# Side-chain preferences at a nanobody interface with an Fe-S cluster protector protein

A lone tryptophan marks the site considered here on the Fe-S cluster protector protein of a Chloroflexota bacterium. It belongs to a largely helical surface where valine, leucine and phenylalanine mingle with glutamates and arginines. The structures and binding outcomes described below are all computed predictions, with no affinity measurement behind them.

Target sequence: MGGGVRSEGPAVSVCSPAASDMSSIVCVRCGRIAEPMSEPPTGGPLGRQVQASVCPDCWAEWREVSGRVIAHYGLNMGNPDHRHQLRELMKEFLNLASGHQDQAGQ

Starting nanobody: QVQLQESGGGLVQAGGSLRLSCAVSGSTFSNYDMDWYRQAPGKQRELVASLDTGGSTNYADSVKGRFTITRDNAKNTVYLQMNSLKPEDTAVYYCHARIVFKFLPDVEIDYWGQGTQVTVSS

In silico complex, binder last:
């Protein structure tokens, strides 16, 4: 059975986008034009979303704020509910995925 | 790191005006609710004016109609215009920035400036 999987014969067109990346983003949080982070700063689809839309300075600010939240409010990163809560706070802080109802614009 | 630096304080005669400035560094402050507080000697610190991220303002009754809070996002600066100053307005004025998360309203992260002295002589 010659069903050999040709896993996308052509390589991904951007093997090393960070090496000489001339692209830029408009940061969804601060509105400034910036170079995106060279790697997703956190895992999964959300990490890719942050890389594509949030500048390094705004990400660095979230890291500082999140450390204060974790320490001050006693979040346990081994607890999946607390990880979910922190992720939701991250989305709100970085102006990501604003949810369905915030669109009213009144 | 977010830092707040007040300026524009000083000595002024009653009836005069001053404009305080609060420069924000280490952040784009348009995502923060901004406040001015004041503390007179021997008194508790009190909220004077607030400006939320949506542009809504709120003022202490003692300053309504005399004080105006504004922001200049391009300069990362918040202002407090103080008109018709009274000796009772004498205090150290503090700039304050806060994030209140809608998802978890009990979570609040805030930053304080070092304060600037305002003295109103009669």
């Amino acid at each position: 059975m010659g069903g050999g999987v040709r896993s996308e014969g052509p390589a991904v067109s951007v093997c090393s986008p960070a090496a000489s990346d001339m692209s830029s983003i408009v940061c969804v949080r601060c509105g400034r034009i910036a170079e995106p982070m060279s790697e997703p700063p956190t895992g999964g689809p959300l990490g890719r979303q942050v890389q594509a839309s949030v500048c390094p300075d705004c990400w660095a600010e979230w890291r500082e704020v999140s450390g204060r939240v974790i320490a001050h409010y006693g979040l346990n990163m081994g607890n999946p509910d607390h990880r979910h809560q922190l992720r939701e706070l991250m989305k709100e802080f970085l102006n990501l995925a604003s949810g369905h109802q915030d669109q009213a614009g009144q | 790191q977010v830092q707040l630096q007040e300026s524009g304080g000083g000595l002024v005669q009653a009836g005069g005006s001053l404009r305080l400035s609060c420069a924000v560094s280490g952040s784009t402050f348009s995502n923060y609710d901004m406040d001015w507080y004041r503390q007179a000697p021997g008194k508790q610190r009190e909220l004077v004016a607030s400006l939320d991220t949506g542009g809504s303002t709120n003022y202490a009754d003692s300053v309504k109609g005399r004080f105006t809070i504004t922001r200049d996002n391009a300069k990362n600066t918040v202002y407090l215009q103080m008109n018709s100053l009274k000796p009772e307005d004498t205090a150290v004025y503090y700039c304050h920035a806060r994030i209140v998360f809608k998802f978890l309203p009990d979570v609040e992260i805030d930053y304080w400036g070092q304060g600037t002295q305002v003295t109103v002589s009669s």

Residues are numbered sequentially along each chain, rather than by an antibody scheme. The nanobody meets the target mainly through its CDR1 and CDR3 loops. Each round makes one edit to the best design so far, called the parent, and is judged against it.

## The start of CDR1

The edit in round 1, Ser27→Gly, is predicted to be strongly deleterious. The parent's serine hydrogen-bonds to target Glu61, whereas the variant cannot be placed reliably on the target. Glycine removes the hydroxyl and loosens the backbone, either of which may unsettle the loop.

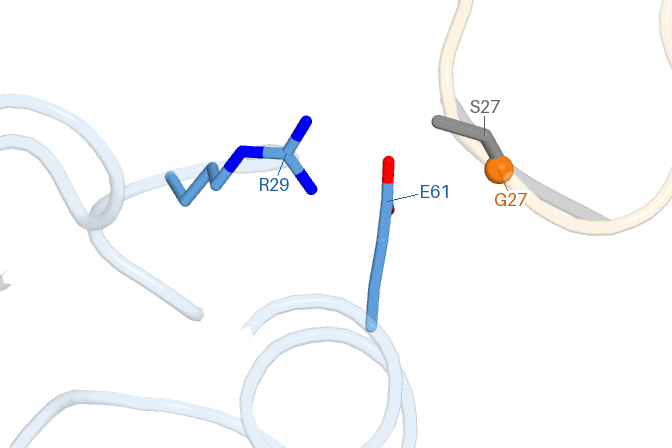
Ser27→Gly overlaid on the parent's pose, with the old side chain in gray, the new residue in orange and target Arg29 and Glu61 in blue. Dashes in these pictures mark polar contacts in a single prediction; some don't hold up in repeat predictions, and the text doesn't count them.

Round 2 tries Ser27→Asn, which is also predicted to be strongly deleterious. Asparagine gives up the Glu61 bond, bonding instead to target Arg32 and Asp57 and resting against that arginine, while binder Gln1 loses contact with target Glu64. Taken with the glycine result, this suggests that serine's particular fit matters more than added polar contacts.

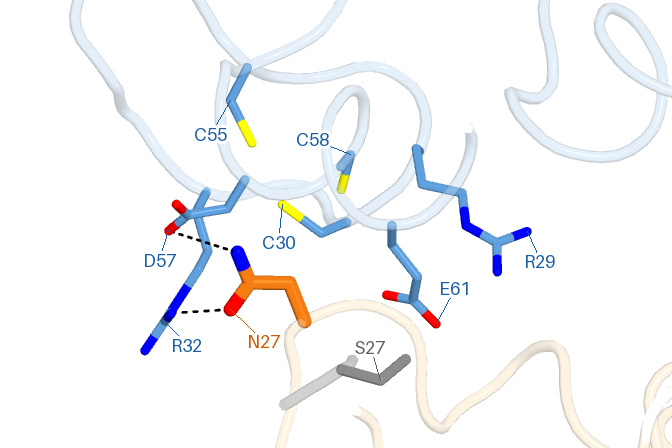
Ser27→Asn among target residues including Arg32, Asp57 and Glu61.

In round 3, Gly26→Phe is predicted to be beneficial. Position 26 only grazes target Glu61 before and after, but binder Val2 now packs against target Glu64, and the backbone of binder Ser27 bonds to target Arg32 and Glu61. The gain therefore seems indirect, perhaps because replacing a flexible glycine settles the loop. This variant becomes the parent.

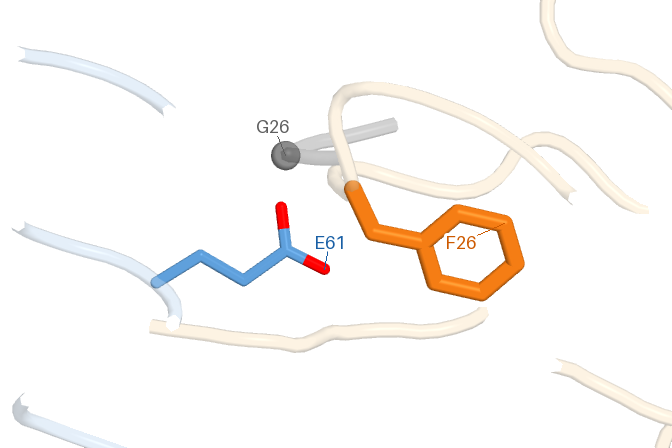
Gly26→Phe beside target Glu61.

## CDR3 and the helical face

Phe101→Met, in round 4, is predicted to be strongly deleterious. The parent's ring lies against target Trp62, Leu89, Glu92 and Phe93, and with methionine no dependable binding mode emerges. Hydrophobicity alone appears insufficient for a patch that may need a broad, rigid ring.

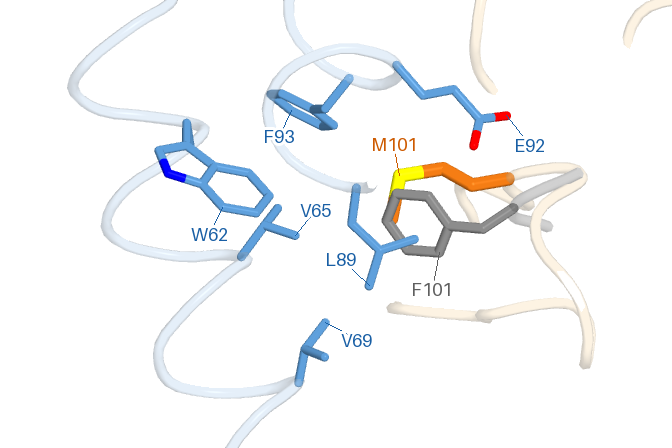
Phe101→Met with target Trp62, Val65, Val69, Leu89, Glu92 and Phe93.

For Leu104→Gly in round 5, the predicted effect is neutral. Leucine's packing against target Gln85 and Leu89 gives way to glancing contact with Leu89 and Glu92. Binder Phe103 also shifts its packing from target Gln85, Glu88 and Leu89 to Glu92. The contacts do not explain why these losses cost so little, and the parent keeps leucine.

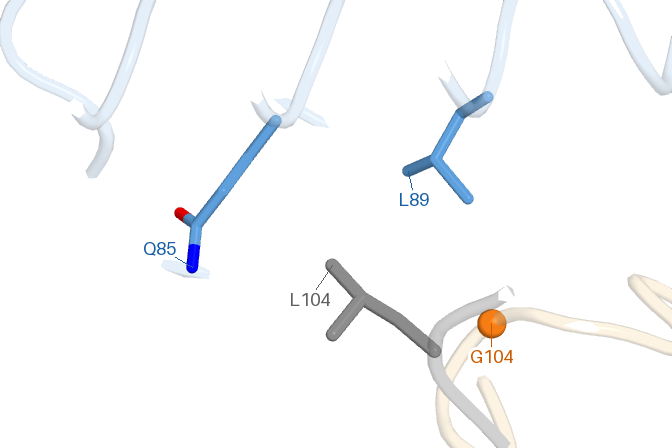
Leu104→Gly next to target Gln85 and Leu89.

Round 6 introduces Tyr111→His at the end of CDR3, an edit predicted to be strongly deleterious. Tyrosine's packing against target Arg68 is replaced by a hydrogen bond to it. Farther away, binder Ser27 loses its backbone bond to target Arg32, and binder Phe101 parts from target Trp62. The smaller ring may support the arginine less well.

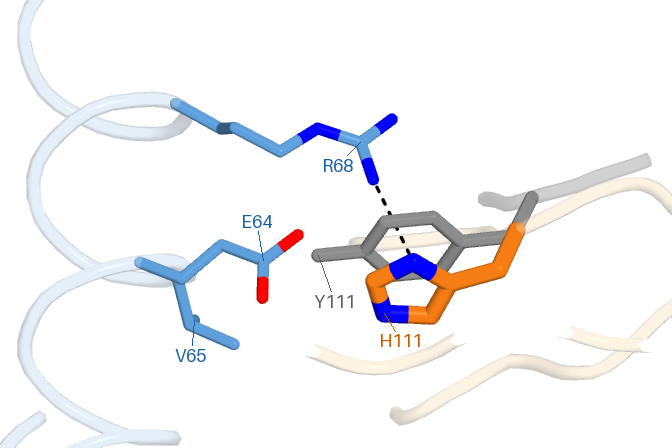
Tyr111→His with target Glu64, Val65 and Arg68.

In round 7, Phe101→Gln is predicted to be strongly deleterious. The variant has no well-defined position on the target, plausibly because a polar amide is costly to bury where the ring meets target Trp62, Leu89 and Phe93.

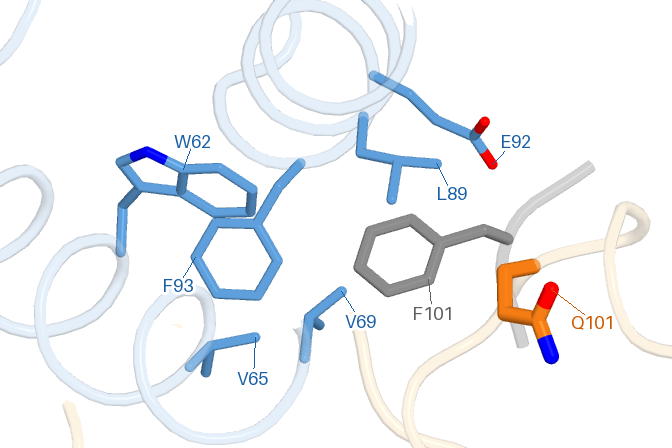
Phe101→Gln superimposed on the parent's pose, near target Trp62, Leu89 and Phe93.

## Around the target's arginines

Round 8 makes the CDR1 edit Asn31→Arg, which is predicted to be deleterious. In the parent, asparagine hydrogen-bonds to target Arg29 and the backbone of Phe93, and also packs against Phe93. Arginine instead lies against Arg29 and bonds to target Asn95 and the Glu92 backbone. These contacts apparently fail to replace the compact bridge, and the neighbouring positive charges may add a penalty.

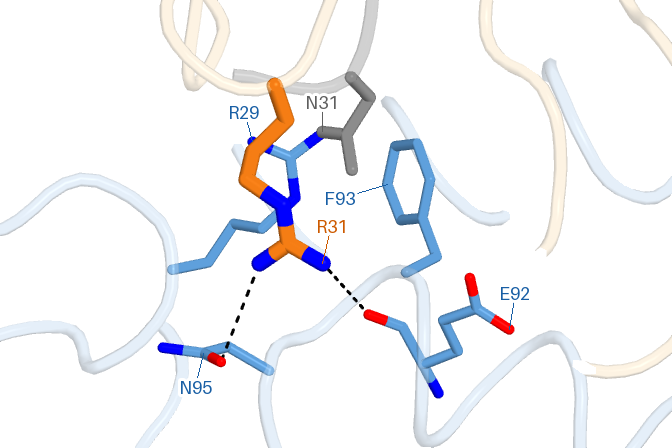
Asn31→Arg with target Arg29, Glu92, Phe93 and Asn95.

The prediction for Tyr111→Glu, in round 9, is strongly deleterious. Glutamate trades the ring's packing against target Arg68 for a salt bridge, and binder Asn31 stops packing against target Phe93. Since histidine and glutamate both offer Arg68 a polar partner and both fare poorly, tyrosine's broad face is probably what counts.

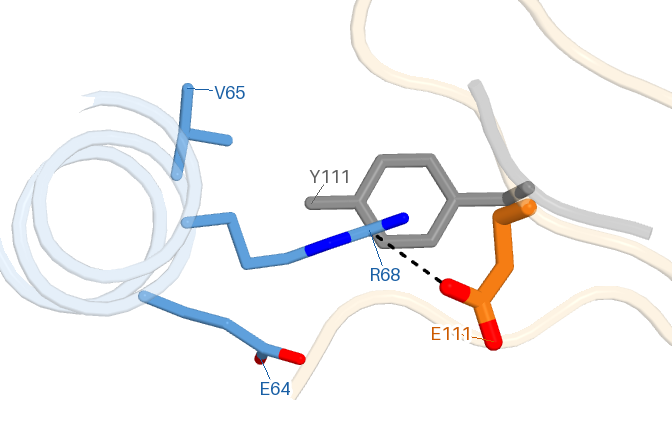
Tyr111→Glu alongside target Glu64, Val65 and Arg68.

Thr28→Ser, the CDR1 edit of round 10, is predicted to be neutral. Serine preserves the packing against target loop residues Arg29 and Cys30 and adds a backbone hydrogen bond to Arg29. Threonine's methyl group thus seems dispensable, although the edit is not carried forward.

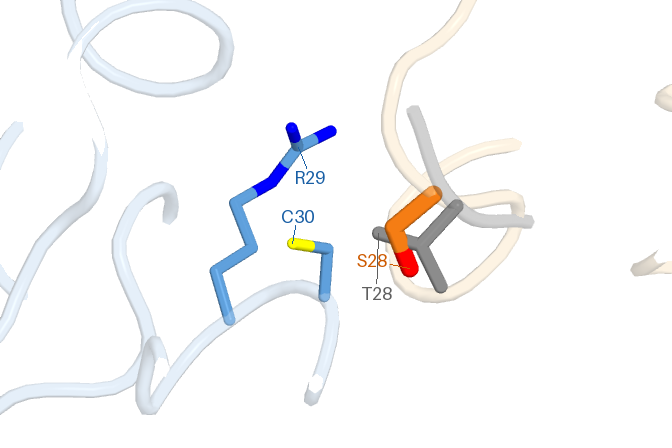
Thr28→Ser beside target Arg29 and Cys30.

## Polar contacts in both loops

In round 11, the CDR3 edit Asp106→Pro is predicted to be neutral. Aspartate's backbone bond to target Tyr73 disappears, and proline makes no lasting contact. Binder Phe26, Phe101 and Ile109 gain packing against target Glu61, Val69 and His72, respectively. Meanwhile, binder Phe103 and Leu104 leave target Gln85, and Phe103 also leaves Glu88. Gains and losses may cancel, and the parent is retained.

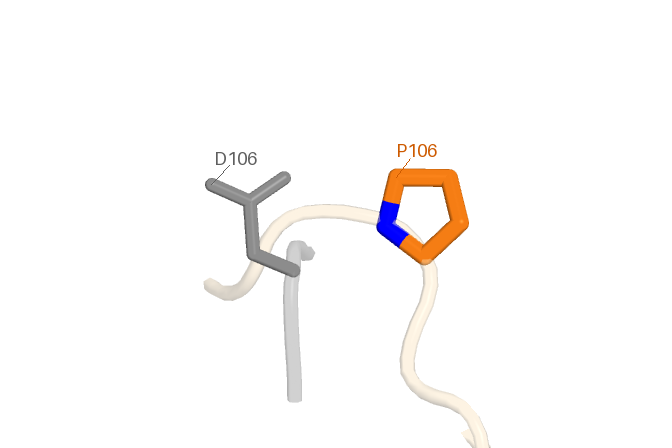
Asp106→Pro with the parent laid onto the variant's pose and no target residue near enough to draw.

Round 12 brings Asn31→Val, predicted to be strongly deleterious. Valine touches target Arg29 but loses asparagine's hydrogen bonds and its contact with target Phe93. Binder Phe26 gains packing against target Glu61, while binder Val2 loses its backbone bond to target Glu64. As with arginine, the likely cost is the broken bridge between Arg29 and Phe93.

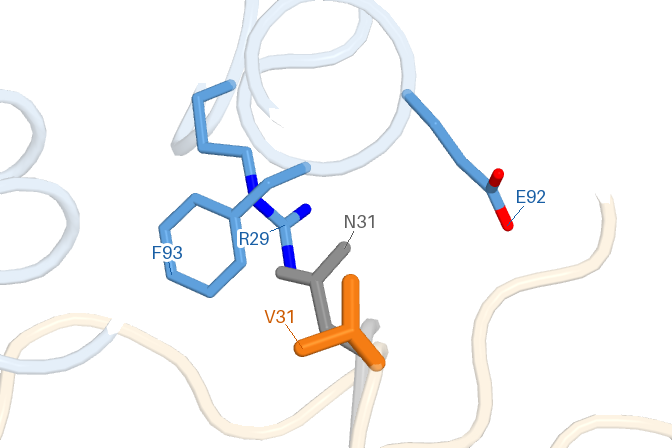
Asn31→Val with target Arg29, Glu92 and Phe93.

## Aromatic and aliphatic contacts along the helices

Phe103→Tyr, made in CDR3 in round 13, is predicted to be beneficial. Either ring packs against target Gln85, Glu88 and Leu89, and the backbone bond to target Glu92 persists. The unchanged contacts leave the gain unexplained, though a hydroxyl may suit these partly polar surroundings. The edit joins Phe26 in the new parent.

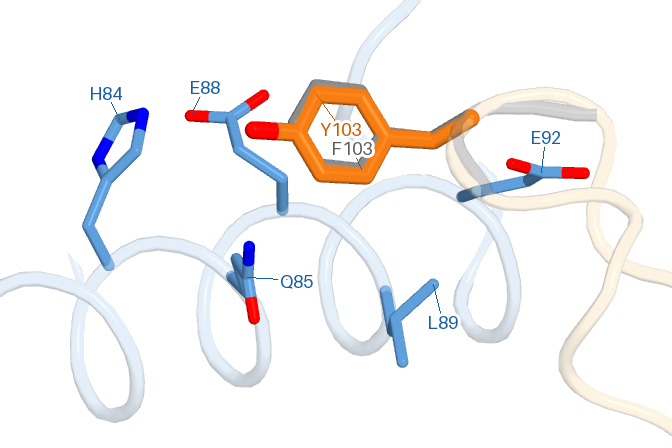
Phe103→Tyr with target His84, Gln85, Glu88, Leu89 and Glu92.

Round 14 tests Phe101→Asn, and the predicted effect is strongly deleterious. Without the ring against target Trp62, Leu89, Glu92 and Phe93, the complex has no trustworthy arrangement. Methionine, glutamine and asparagine differ in length and polarity, so their shared lack of an aromatic ring is the simplest explanation.

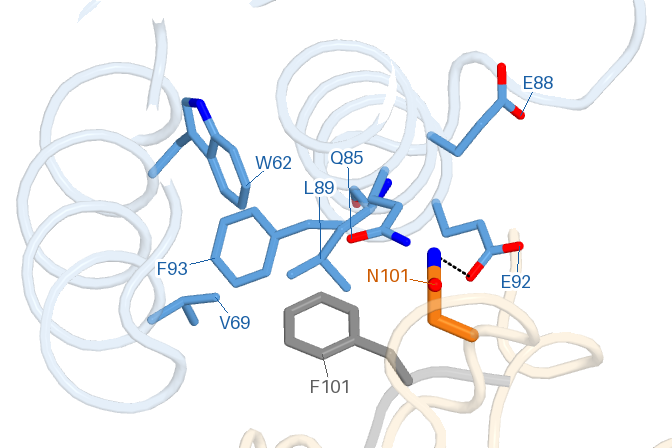
Phe101→Asn amid target residues including Trp62, Leu89, Glu92 and Phe93.

In round 15, the CDR1 edit Tyr32→Asn is predicted to be strongly deleterious. Tyrosine both packs against and hydrogen-bonds to target Glu61, whereas the variant's placement is uncertain. Asparagine is probably too short to fill both roles.

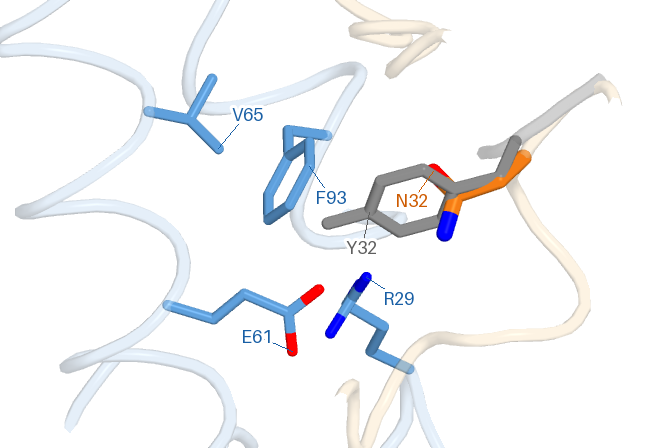
Tyr32→Asn overlaid on the parent's pose, with target Arg29, Glu61, Val65 and Phe93.

Ile109→Gln, the CDR3 edit of round 16, is likewise predicted to be strongly deleterious. Isoleucine sits against target Arg68 and Val69, and the variant yields no convincing bound structure. An amide presumably makes a poor partner for valine and the hydrocarbon stem of arginine.

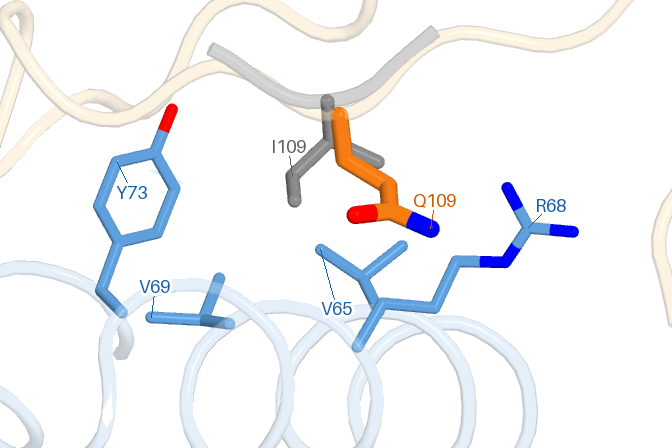
Ile109→Gln superimposed on the parent's pose, with target Val65, Arg68, Val69 and Tyr73.

## The interface as a whole

The best design carries Gly26→Phe and Phe103→Tyr. Together they are predicted to be strongly beneficial relative to the starting nanobody, and the interface is modelled with confidence.

Final nanobody: QVQLQESGGGLVQAGGSLRLSCAVSFSTFSNYDMDWYRQAPGKQRELVASLDTGGSTNYADSVKGRFTITRDNAKNTVYLQMNSLKPEDTAVYYCHARIVFKYLPDVEIDYWGQGTQVTVSS

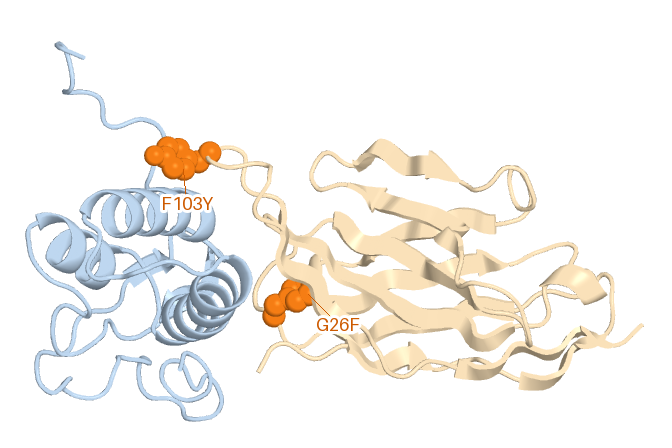
The final complex, with the target in pale blue, the binder in pale orange and the side chains of binder Phe26 and Tyr103 as orange spheres.

Along the target's helices, the predictions favor a CDR3 with phenylalanine at 101 against the Trp62 patch, a hydrophobic isoleucine at 109 against Arg68 and Val69, and tyrosine at 111 against Arg68. In CDR1 they favor a small serine at 27 and a long, aromatic tyrosine at 32, both engaging target Glu61, with asparagine at 31 bridging target Arg29 and Phe93. Phenylalanine is preferred to glycine at binder position 26, and tyrosine to phenylalanine at 103, while positions 28, 104 and 106 each tolerate the one replacement tried.

The predictions argue against removing the ring at binder position 32 or 101, placing a polar amide at 109, or disturbing the short polar residues at 27 and 31. They also disfavor giving up tyrosine's packing at 111 for a hydrogen bond or salt bridge, however complementary the new pairing looks.